The starting design is a 116-residue nanobody that rests against the bacterial large ribosomal subunit protein uL13, using all three CDR loops and part of its framework.

The target sequence: MKTHQPKIAEIQRNWHLMDASKEPLGRLASSAAYLLIGKQRIDYAPNYDMGDYVVVNNAEKVNVTGKKSSQKVYRSHSGYPGGFKEVTFKRLLEKKPEEIIRKAVFGMLPDNRLKKFRMKRLMIVRDGSNPYADKFNNK

The starting nanobody: EVQLVESGGGLVQAGGSLRLSCAASGSISSDVNMGWYRQAPGKQRVVVASIFRYGITAYSNSVKGRFTISRDNAKNTVYLQMNSLKPEDTAVYYCWLVDRNDRRYWGQGTQVTVSS

Computed backbone of the complex, before any changes:
């Protein structure tokens, strides 16, 4: 087998559909990060951007560890006077479920120059639809 | 050390079904990710399906809705149920395994041939 470092345009990237309602947030995010990095690829190389596209649907149904999801609190600071906020998981889920998942995946990815490219291949859909379905036909 | 043995391949008519199995032997923990890729003659290997150590699955777009990946942790075995098979599914199917230390293993492959 020849060692070959393909050009970016030569990389065939697959599209994967994941359902956010099936598993707790942490497990969902680590699995999505795995695919975005490309660790499933036999030719994986850590310094080369060979990751796949990931569509996560049903983001509004994402769940955190089960029993105590309603008690989880997310904190943010906007940088404006009076901008500190505490937001329960339930409240954030109602407003921005995509952000819950995006932040979790962001924290699972290594902090390197590839992180922004990997995050661009993460598509998060609030409901159960797949607006990227035509991309899945591009085998 | 770690060996992956695929089975269940064969010849089947279009529209038919096959179930592939992959048993992992040797010193291996249950804390692994497993899956399948395939390679048709003259083509690059492509990922078919993945199953993570706690059961989350992901599929390539070409097999979604037709193939189902599952695992039996007690037997260190991963399965691929292939329904509604098409001639374009003809390939050598390889089981892969990645442990928690990012060591990568794959088997010898099992041939799947789908005739029209």
């Amino acid at each position: 087998m020849k060692t070959h470092q393909p050009k970016i345009a030569e990389i065939q990237r697959n599209w994967h559909l994941m359902d956010a309602s099936k598993e707790p947030l942490g497990r969902l995010a680590s699995s999505a990060a795995y695919l975005l990095i490309g660790k499933q690829r036999i030719d994986y190389a850590p310094n080369y951007d060979m990751g796949d596209y990931v569509v996560v649907n049903n983001a509004e149904k994402v769940n955190v560890t089960g029993k105590k999801s309603s008690q989880k609190v997310y904190r943010s600071h906007s940088g404006y006077p009076g901008g500190f906020k505490e937001v329960t998981f339930k409240r954030l889920l109602e407003k921005k479920p995509e952000e819950i998942i995006r932040k979790a995946v962001f924290g699972m990815l290594p902090d390197n120059r590839l992180k922004k490219f990997r995050m661009k291949r993460l598509m998060i859909v609030r409901d159960g639809s797949n607006p990227y379905a035509d991309k899945f036909n591009n085998k | 050390e770690v060996q992956l043995v695929e089975s269940g391949g064969g010849l089947v008519q279009a529209g038919g079904s096959l179930r592939l199995s992959c048993a992992a032997s040797g010193s291996i923990s249950s804390d692994v990710n497993m899956g399948w890729y395939r390679q048709a003659p003259g083509k690059q290997r492509v990922v078919v399906a993945s199953i993570f150590r706690y059961g989350i699955t992901a599929y390539s777009n070409s097999v979604k809705g037709r193939f189902t990946i599952s695992r039996d942790n007690a037997k260190n075995t991963v399965y691929l149920q292939m329904n509604s098979l098409k001639p374009e599914d003809t390939a050598v199917y390889y089981c892969w395994l990645v442990d928690r230390n990012d060591r990568r293993y794959w088997g010898q492959g099992t041939q799947v041939t789908v005739s029209s």

Residues are numbered sequentially along each chain, without an antibody numbering scheme. In the binder's CDR2, Phe52 lies against the target's helical Ser31, Tyr34 and Leu35, while Tyr54 and Ile56 meet target Arg27. From CDR3, Asp102 and Arg104 engage a target loop at Lys39, and the framework's Tyr37, Arg45 and Trp106 gather around that loop's Ile42. All structures and binding changes here are computed predictions, not measurements.

## Round 1: positions 59 and 104

What does Tyr59→Arg/Arg104→Ile do to the starting design? It ranks lower, and no reliable pose emerges. Tyr59 only grazes the target, but Arg104 hydrogen-bonds to the backbone of target Lys39 and leans on target Tyr44. An isoleucine side chain cannot make that bond, which may explain the drop.

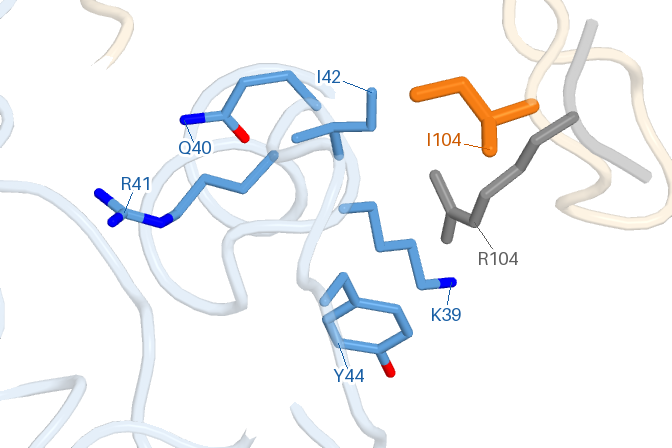
Arg104→Ile, with the old side chain gray, the new one orange, and target residues including Lys39 and Tyr44 blue. These views use one predicted model apiece and draw its polar contacts as dashes; some don't hold up in repeat predictions, and the text doesn't count them.

## Round 2: positions 54 and 58

How does Tyr54→Asp/Ala58→Tyr fare? The calculation disfavors it relative to the start and leaves its placement uncertain. Aspartate removes the tyrosine that lies against target Arg27 and hydrogen-bonds to its backbone and to target Ser30. A large ring at 58 may also crowd target His16, Leu17 and Leu35.

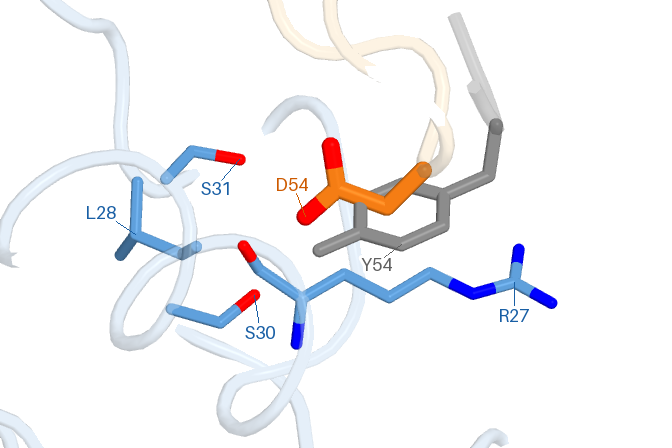
Tyr54→Asp laid onto the earlier pose, near target Arg27 and Ser30.

## Round 3: positions 54 and 56

What about Tyr54→Phe/Ile56→Thr? It ranks far higher and becomes the running best. Phe54 gives up tyrosine's hydrogen bonds but stays against target Arg27, suggesting that the hydroxyl is dispensable. Thr56 keeps isoleucine's contact with target Glu23 and trades the target's Arg27 for Ser31, polar neighbors that may suit a small polar residue. Binder Asn61 also gains contact with target Ala133. Either mutation, or both, could be responsible.

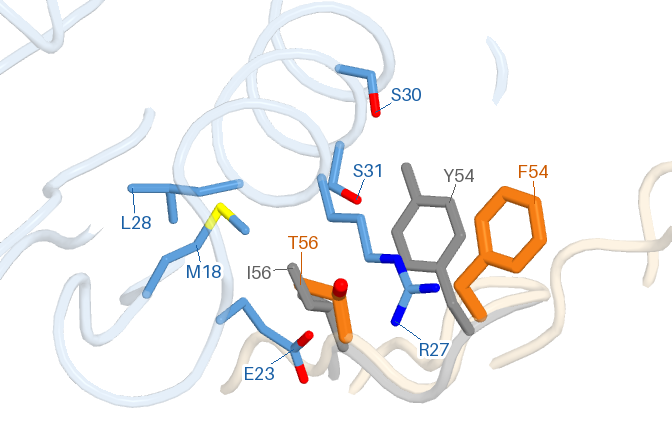
Tyr54→Phe/Ile56→Thr beside target Glu23, Arg27, Ser30 and Ser31.

## Round 4: positions 33 and 104

Where does adding Asn33→Asp/Arg104→Pro lead? The variant is much less likely to bind, by the model, and has no dependable pose. Aspartate puts a charge where Asn33 touches target Tyr34. Proline constrains CDR3 and removes an arginine that now bonds to the target backbone at both Lys39 and Arg41.

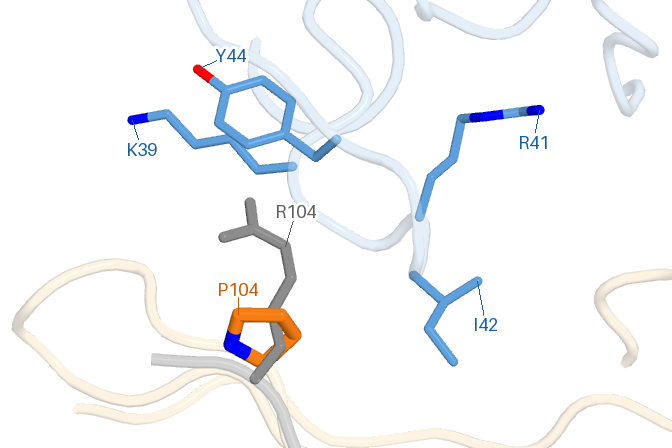
Arg104→Pro near target Lys39, Arg41 and Tyr44.

## Round 5: positions 32 and 53

Does Val32→Asn/Arg53→Lys make a difference? It is favored by the calculation, and both mutations join the running best. The first makes CDR1 more polar, and the second keeps a positive charge in CDR2. Neither position touches the target consistently before or after, so their contacts do not explain the gain.

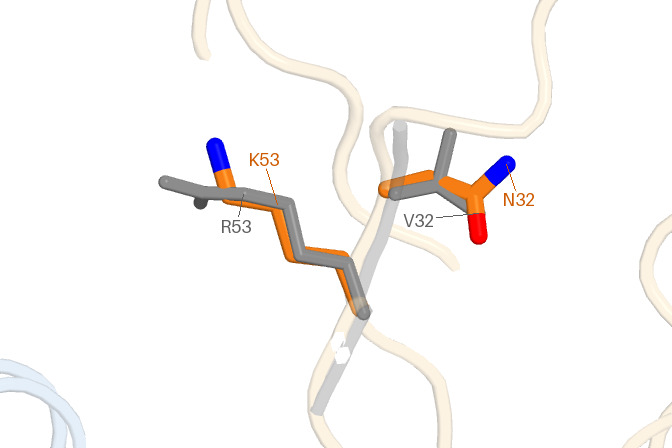
Val32→Asn/Arg53→Lys, with no target residue close enough to draw.

## Round 6: positions 50 and 104

How does Ser50→Asn/Arg104→Tyr compare? It ranks far lower, with no trustworthy pose. In the running best, Arg104 holds its backbone bonds while lying along target Lys39, Ile42 and Tyr44, an arrangement a rigid ring probably cannot copy. Asparagine also adds bulk where Ser50 brushes target His16 and Leu35.

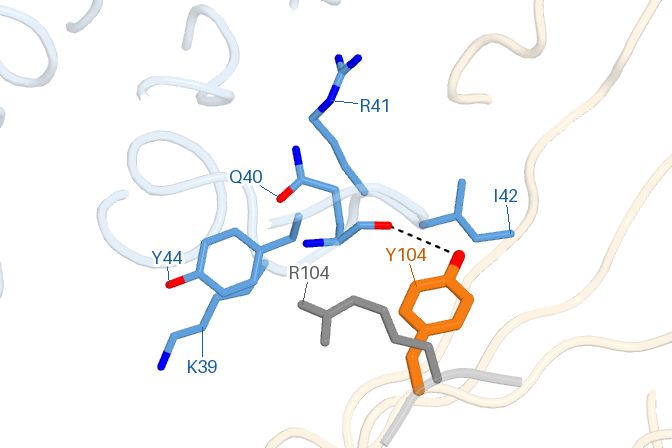
Arg104→Tyr beside target Lys39, Arg41, Ile42 and Tyr44.

## Round 7: positions 57 and 104

What follows from Thr57→Ala/Arg104→Glu? The pair is expected to reduce affinity sharply, and the binder cannot be placed with confidence. Thr57 only skims target Met18 and Glu23, so suspicion falls on position 104. Glutamate reverses the charge there and cannot donate hydrogen bonds to the target's backbone carbonyls.

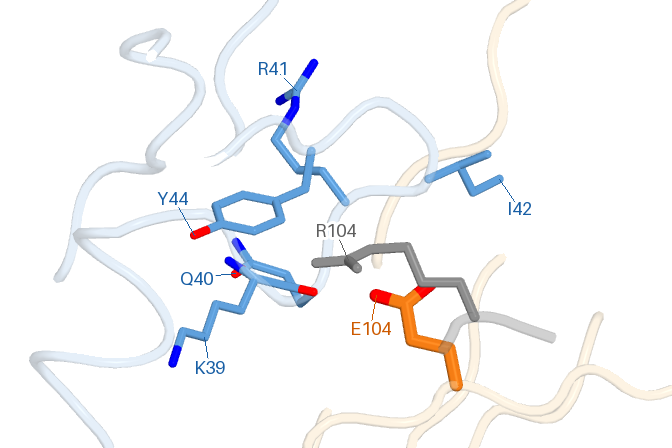
Arg104→Glu with target Lys39, Arg41 and Tyr44.

## Round 8: positions 98 and 104

And Val98→Ile/Arg104→Val, both in CDR3? The calculation strongly disfavors them and settles on no clear pose. Isoleucine enlarges a residue at the fringe of target Tyr34 and Lys39. Valine at 104 has neither arginine's reach nor its side-chain donors, which seems the likelier cost.

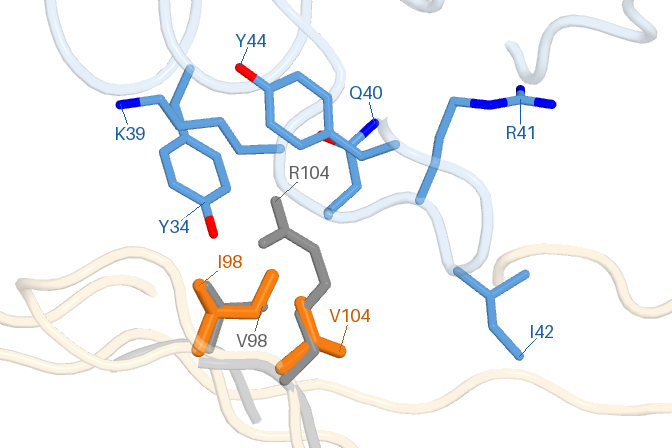
Val98→Ile/Arg104→Val near target Tyr34, Lys39 and Tyr44.

## Round 9: positions 58 and 59

What happens with Ala58→Gly/Tyr59→Ala? The design ranks far lower and sits differently. The backbone-to-backbone hydrogen bond now joining Tyr59 to target Leu17 disappears. Ala59 merely grazes target Gln12 and Lys139, and Gly58 ends up beside target Asn14. Trimming both side chains may loosen the segment that presents that bond.

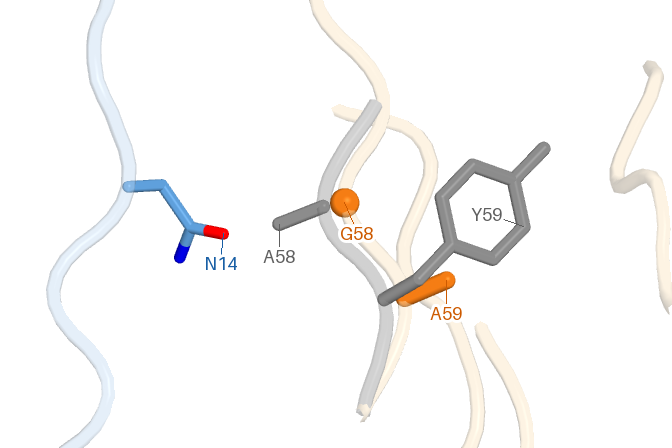
Ala58→Gly/Tyr59→Ala near target Asn14, with the old binder laid onto the new pose.

## Round 10: positions 54 and 102

Where does Phe54→Leu/Asp102→Gln land? It ranks lower than the running best. Leu54 still meets target Arg27, and Gln102 rests against target Lys39, which Asp102 by now only brushes. These contacts give no clear reason, though a flat ring may suit arginine's planar tip better than leucine does.

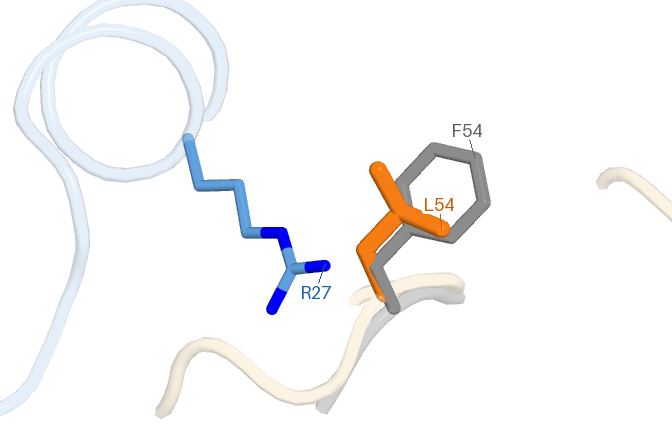
Phe54→Leu next to target Arg27.

## Round 11: positions 50 and 52

What is the effect of Ser50→Met/Phe52→Val? By the model, the variant is far less likely to bind, and its pose is unresolved. Valine is probably too small to cover target Ser31, Tyr34 and Leu35 as Phe52 does, and methionine may not fit where serine sits.

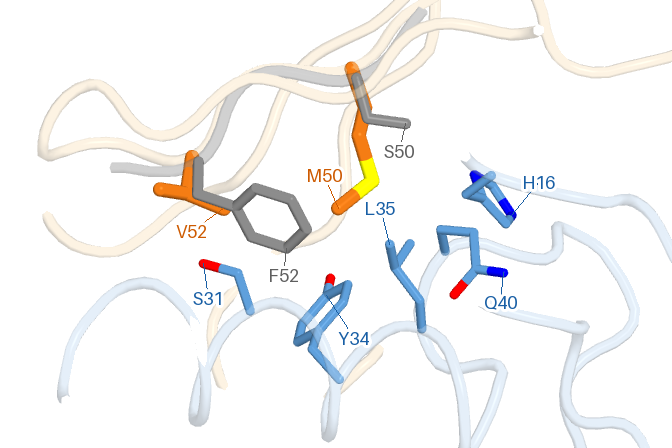
Ser50→Met/Phe52→Val laid onto the earlier pose, near target His16, Ser31, Tyr34 and Leu35.

## Round 12: positions 58 and 96

How is Ala58→Val/Trp96→His judged? It is heavily disfavored by the calculation, with no reliable placement. Histidine offers less surface than the tryptophan lying against target Gln40. Branched valine may also be too bulky beside target His16, Leu17, Met18 and Leu35.

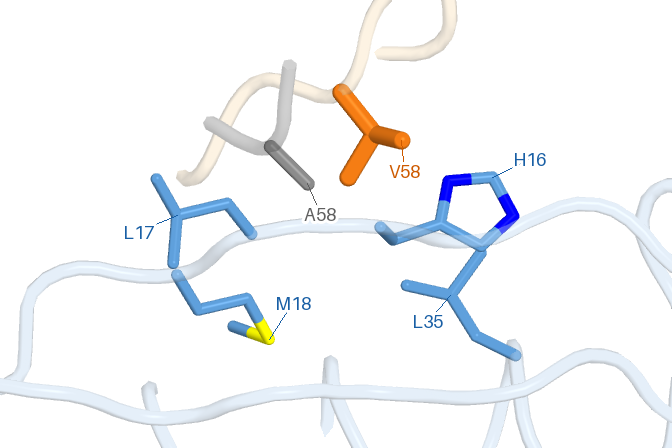
Ala58→Val among target His16, Leu17, Met18 and Leu35.

## Round 13: positions 55 and 59

What comes of Gly55→Asn/Tyr59→Trp? It ranks about the same, so the running best stands. Trp59 keeps the backbone bond to target Leu17, and Asn55, like glycine, hardly touches target Glu23. Binder Thr56 loses the hydrogen bond it has acquired to that glutamate, with no evident net cost.

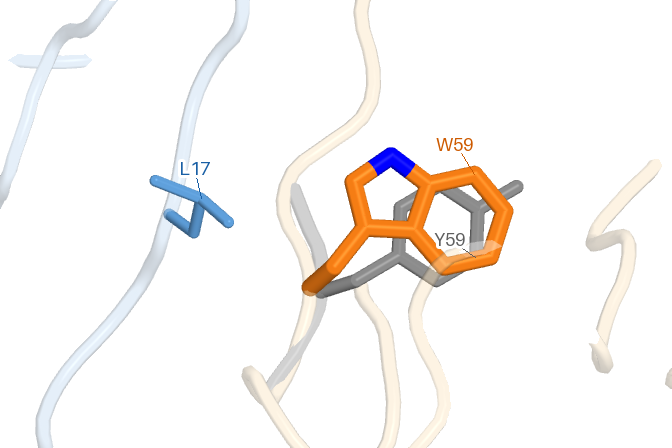
Tyr59→Trp beside target Leu17.

## Round 14: positions 33 and 59

How does Asn33→Gly/Tyr59→His turn out? It is expected to reduce affinity greatly. His59 preserves the bond to target Leu17, but Gly33 nearly loses contact with target Tyr34. Binder Val98 and Asp102 gain contact with the target's Tyr34 and Lys39, respectively, apparently without compensating. Lost packing at 33, a looser CDR1 or the smaller ring at 59 could each contribute.

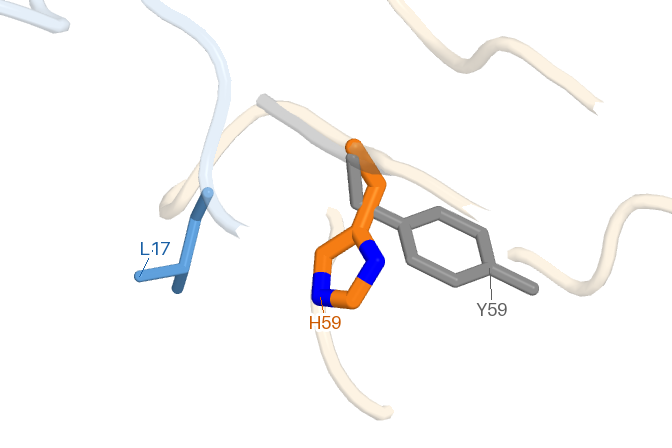
Tyr59→His beside target Leu17.

## Round 15: positions 52 and 54

What does Phe52→Lys/Phe54→Glu bring? It ranks far lower, and no convincing pose appears. Both rings lying on the target's helix give way to flexible, charged chains. Glutamate could in principle pair with target Arg27, but this surface seems to prefer aromatic packing.

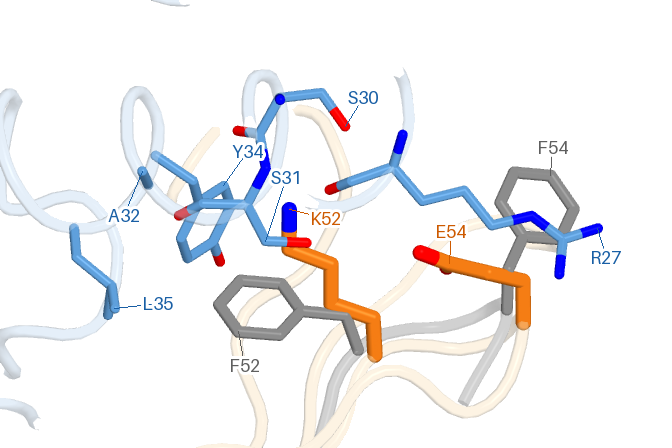
Phe52→Lys/Phe54→Glu laid onto the earlier pose, near target Arg27, Ser31, Tyr34 and Leu35.

## The design and its interface

The best design overall comes from round 5 and carries Val32→Asn/Arg53→Lys/Tyr54→Phe/Ile56→Thr. It ranks far higher than the start, with a confidently predicted interface.

Its sequence: EVQLVESGGGLVQAGGSLRLSCAASGSISSDNNMGWYRQAPGKQRVVVASIFKFGTTAYSNSVKGRFTISRDNAKNTVYLQMNSLKPEDTAVYYCWLVDRNDRRYWGQGTQVTVSS

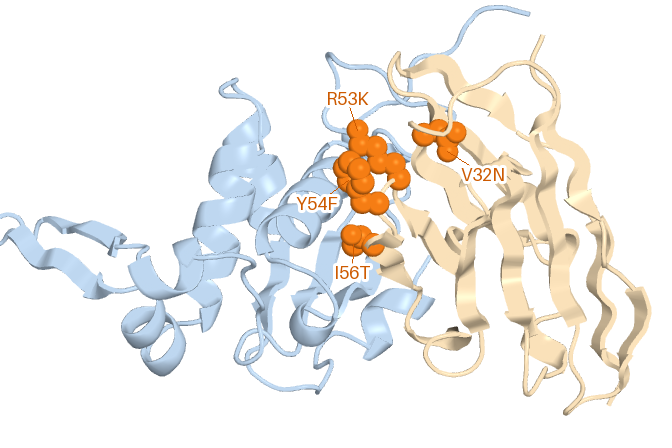
The final complex, with the target pale blue, the binder pale orange and the side chains that differ from the start as orange spheres.

Because mutations come in pairs, the preference at any one position is an inference. Against the target's helix, the predictions favor aromatic rings at binder positions 52 and 54, a small polar threonine at 56, and Asn33 beside target Tyr34. Along the target loop around Lys39, they favor the binder's broad Trp96 and Trp106, plus Arg104 to donate hydrogen bonds to the backbone. Binder position 59 pairs with the backbone of target Leu17 and appears to accept tyrosine or tryptophan.

The predictions argue against replacing the binder's Arg104, since every variant without it ranks lower. They also discourage charges at 52 and 54, extra bulk at 50 and 58, and smaller side chains at 33, 52, 59 and 96.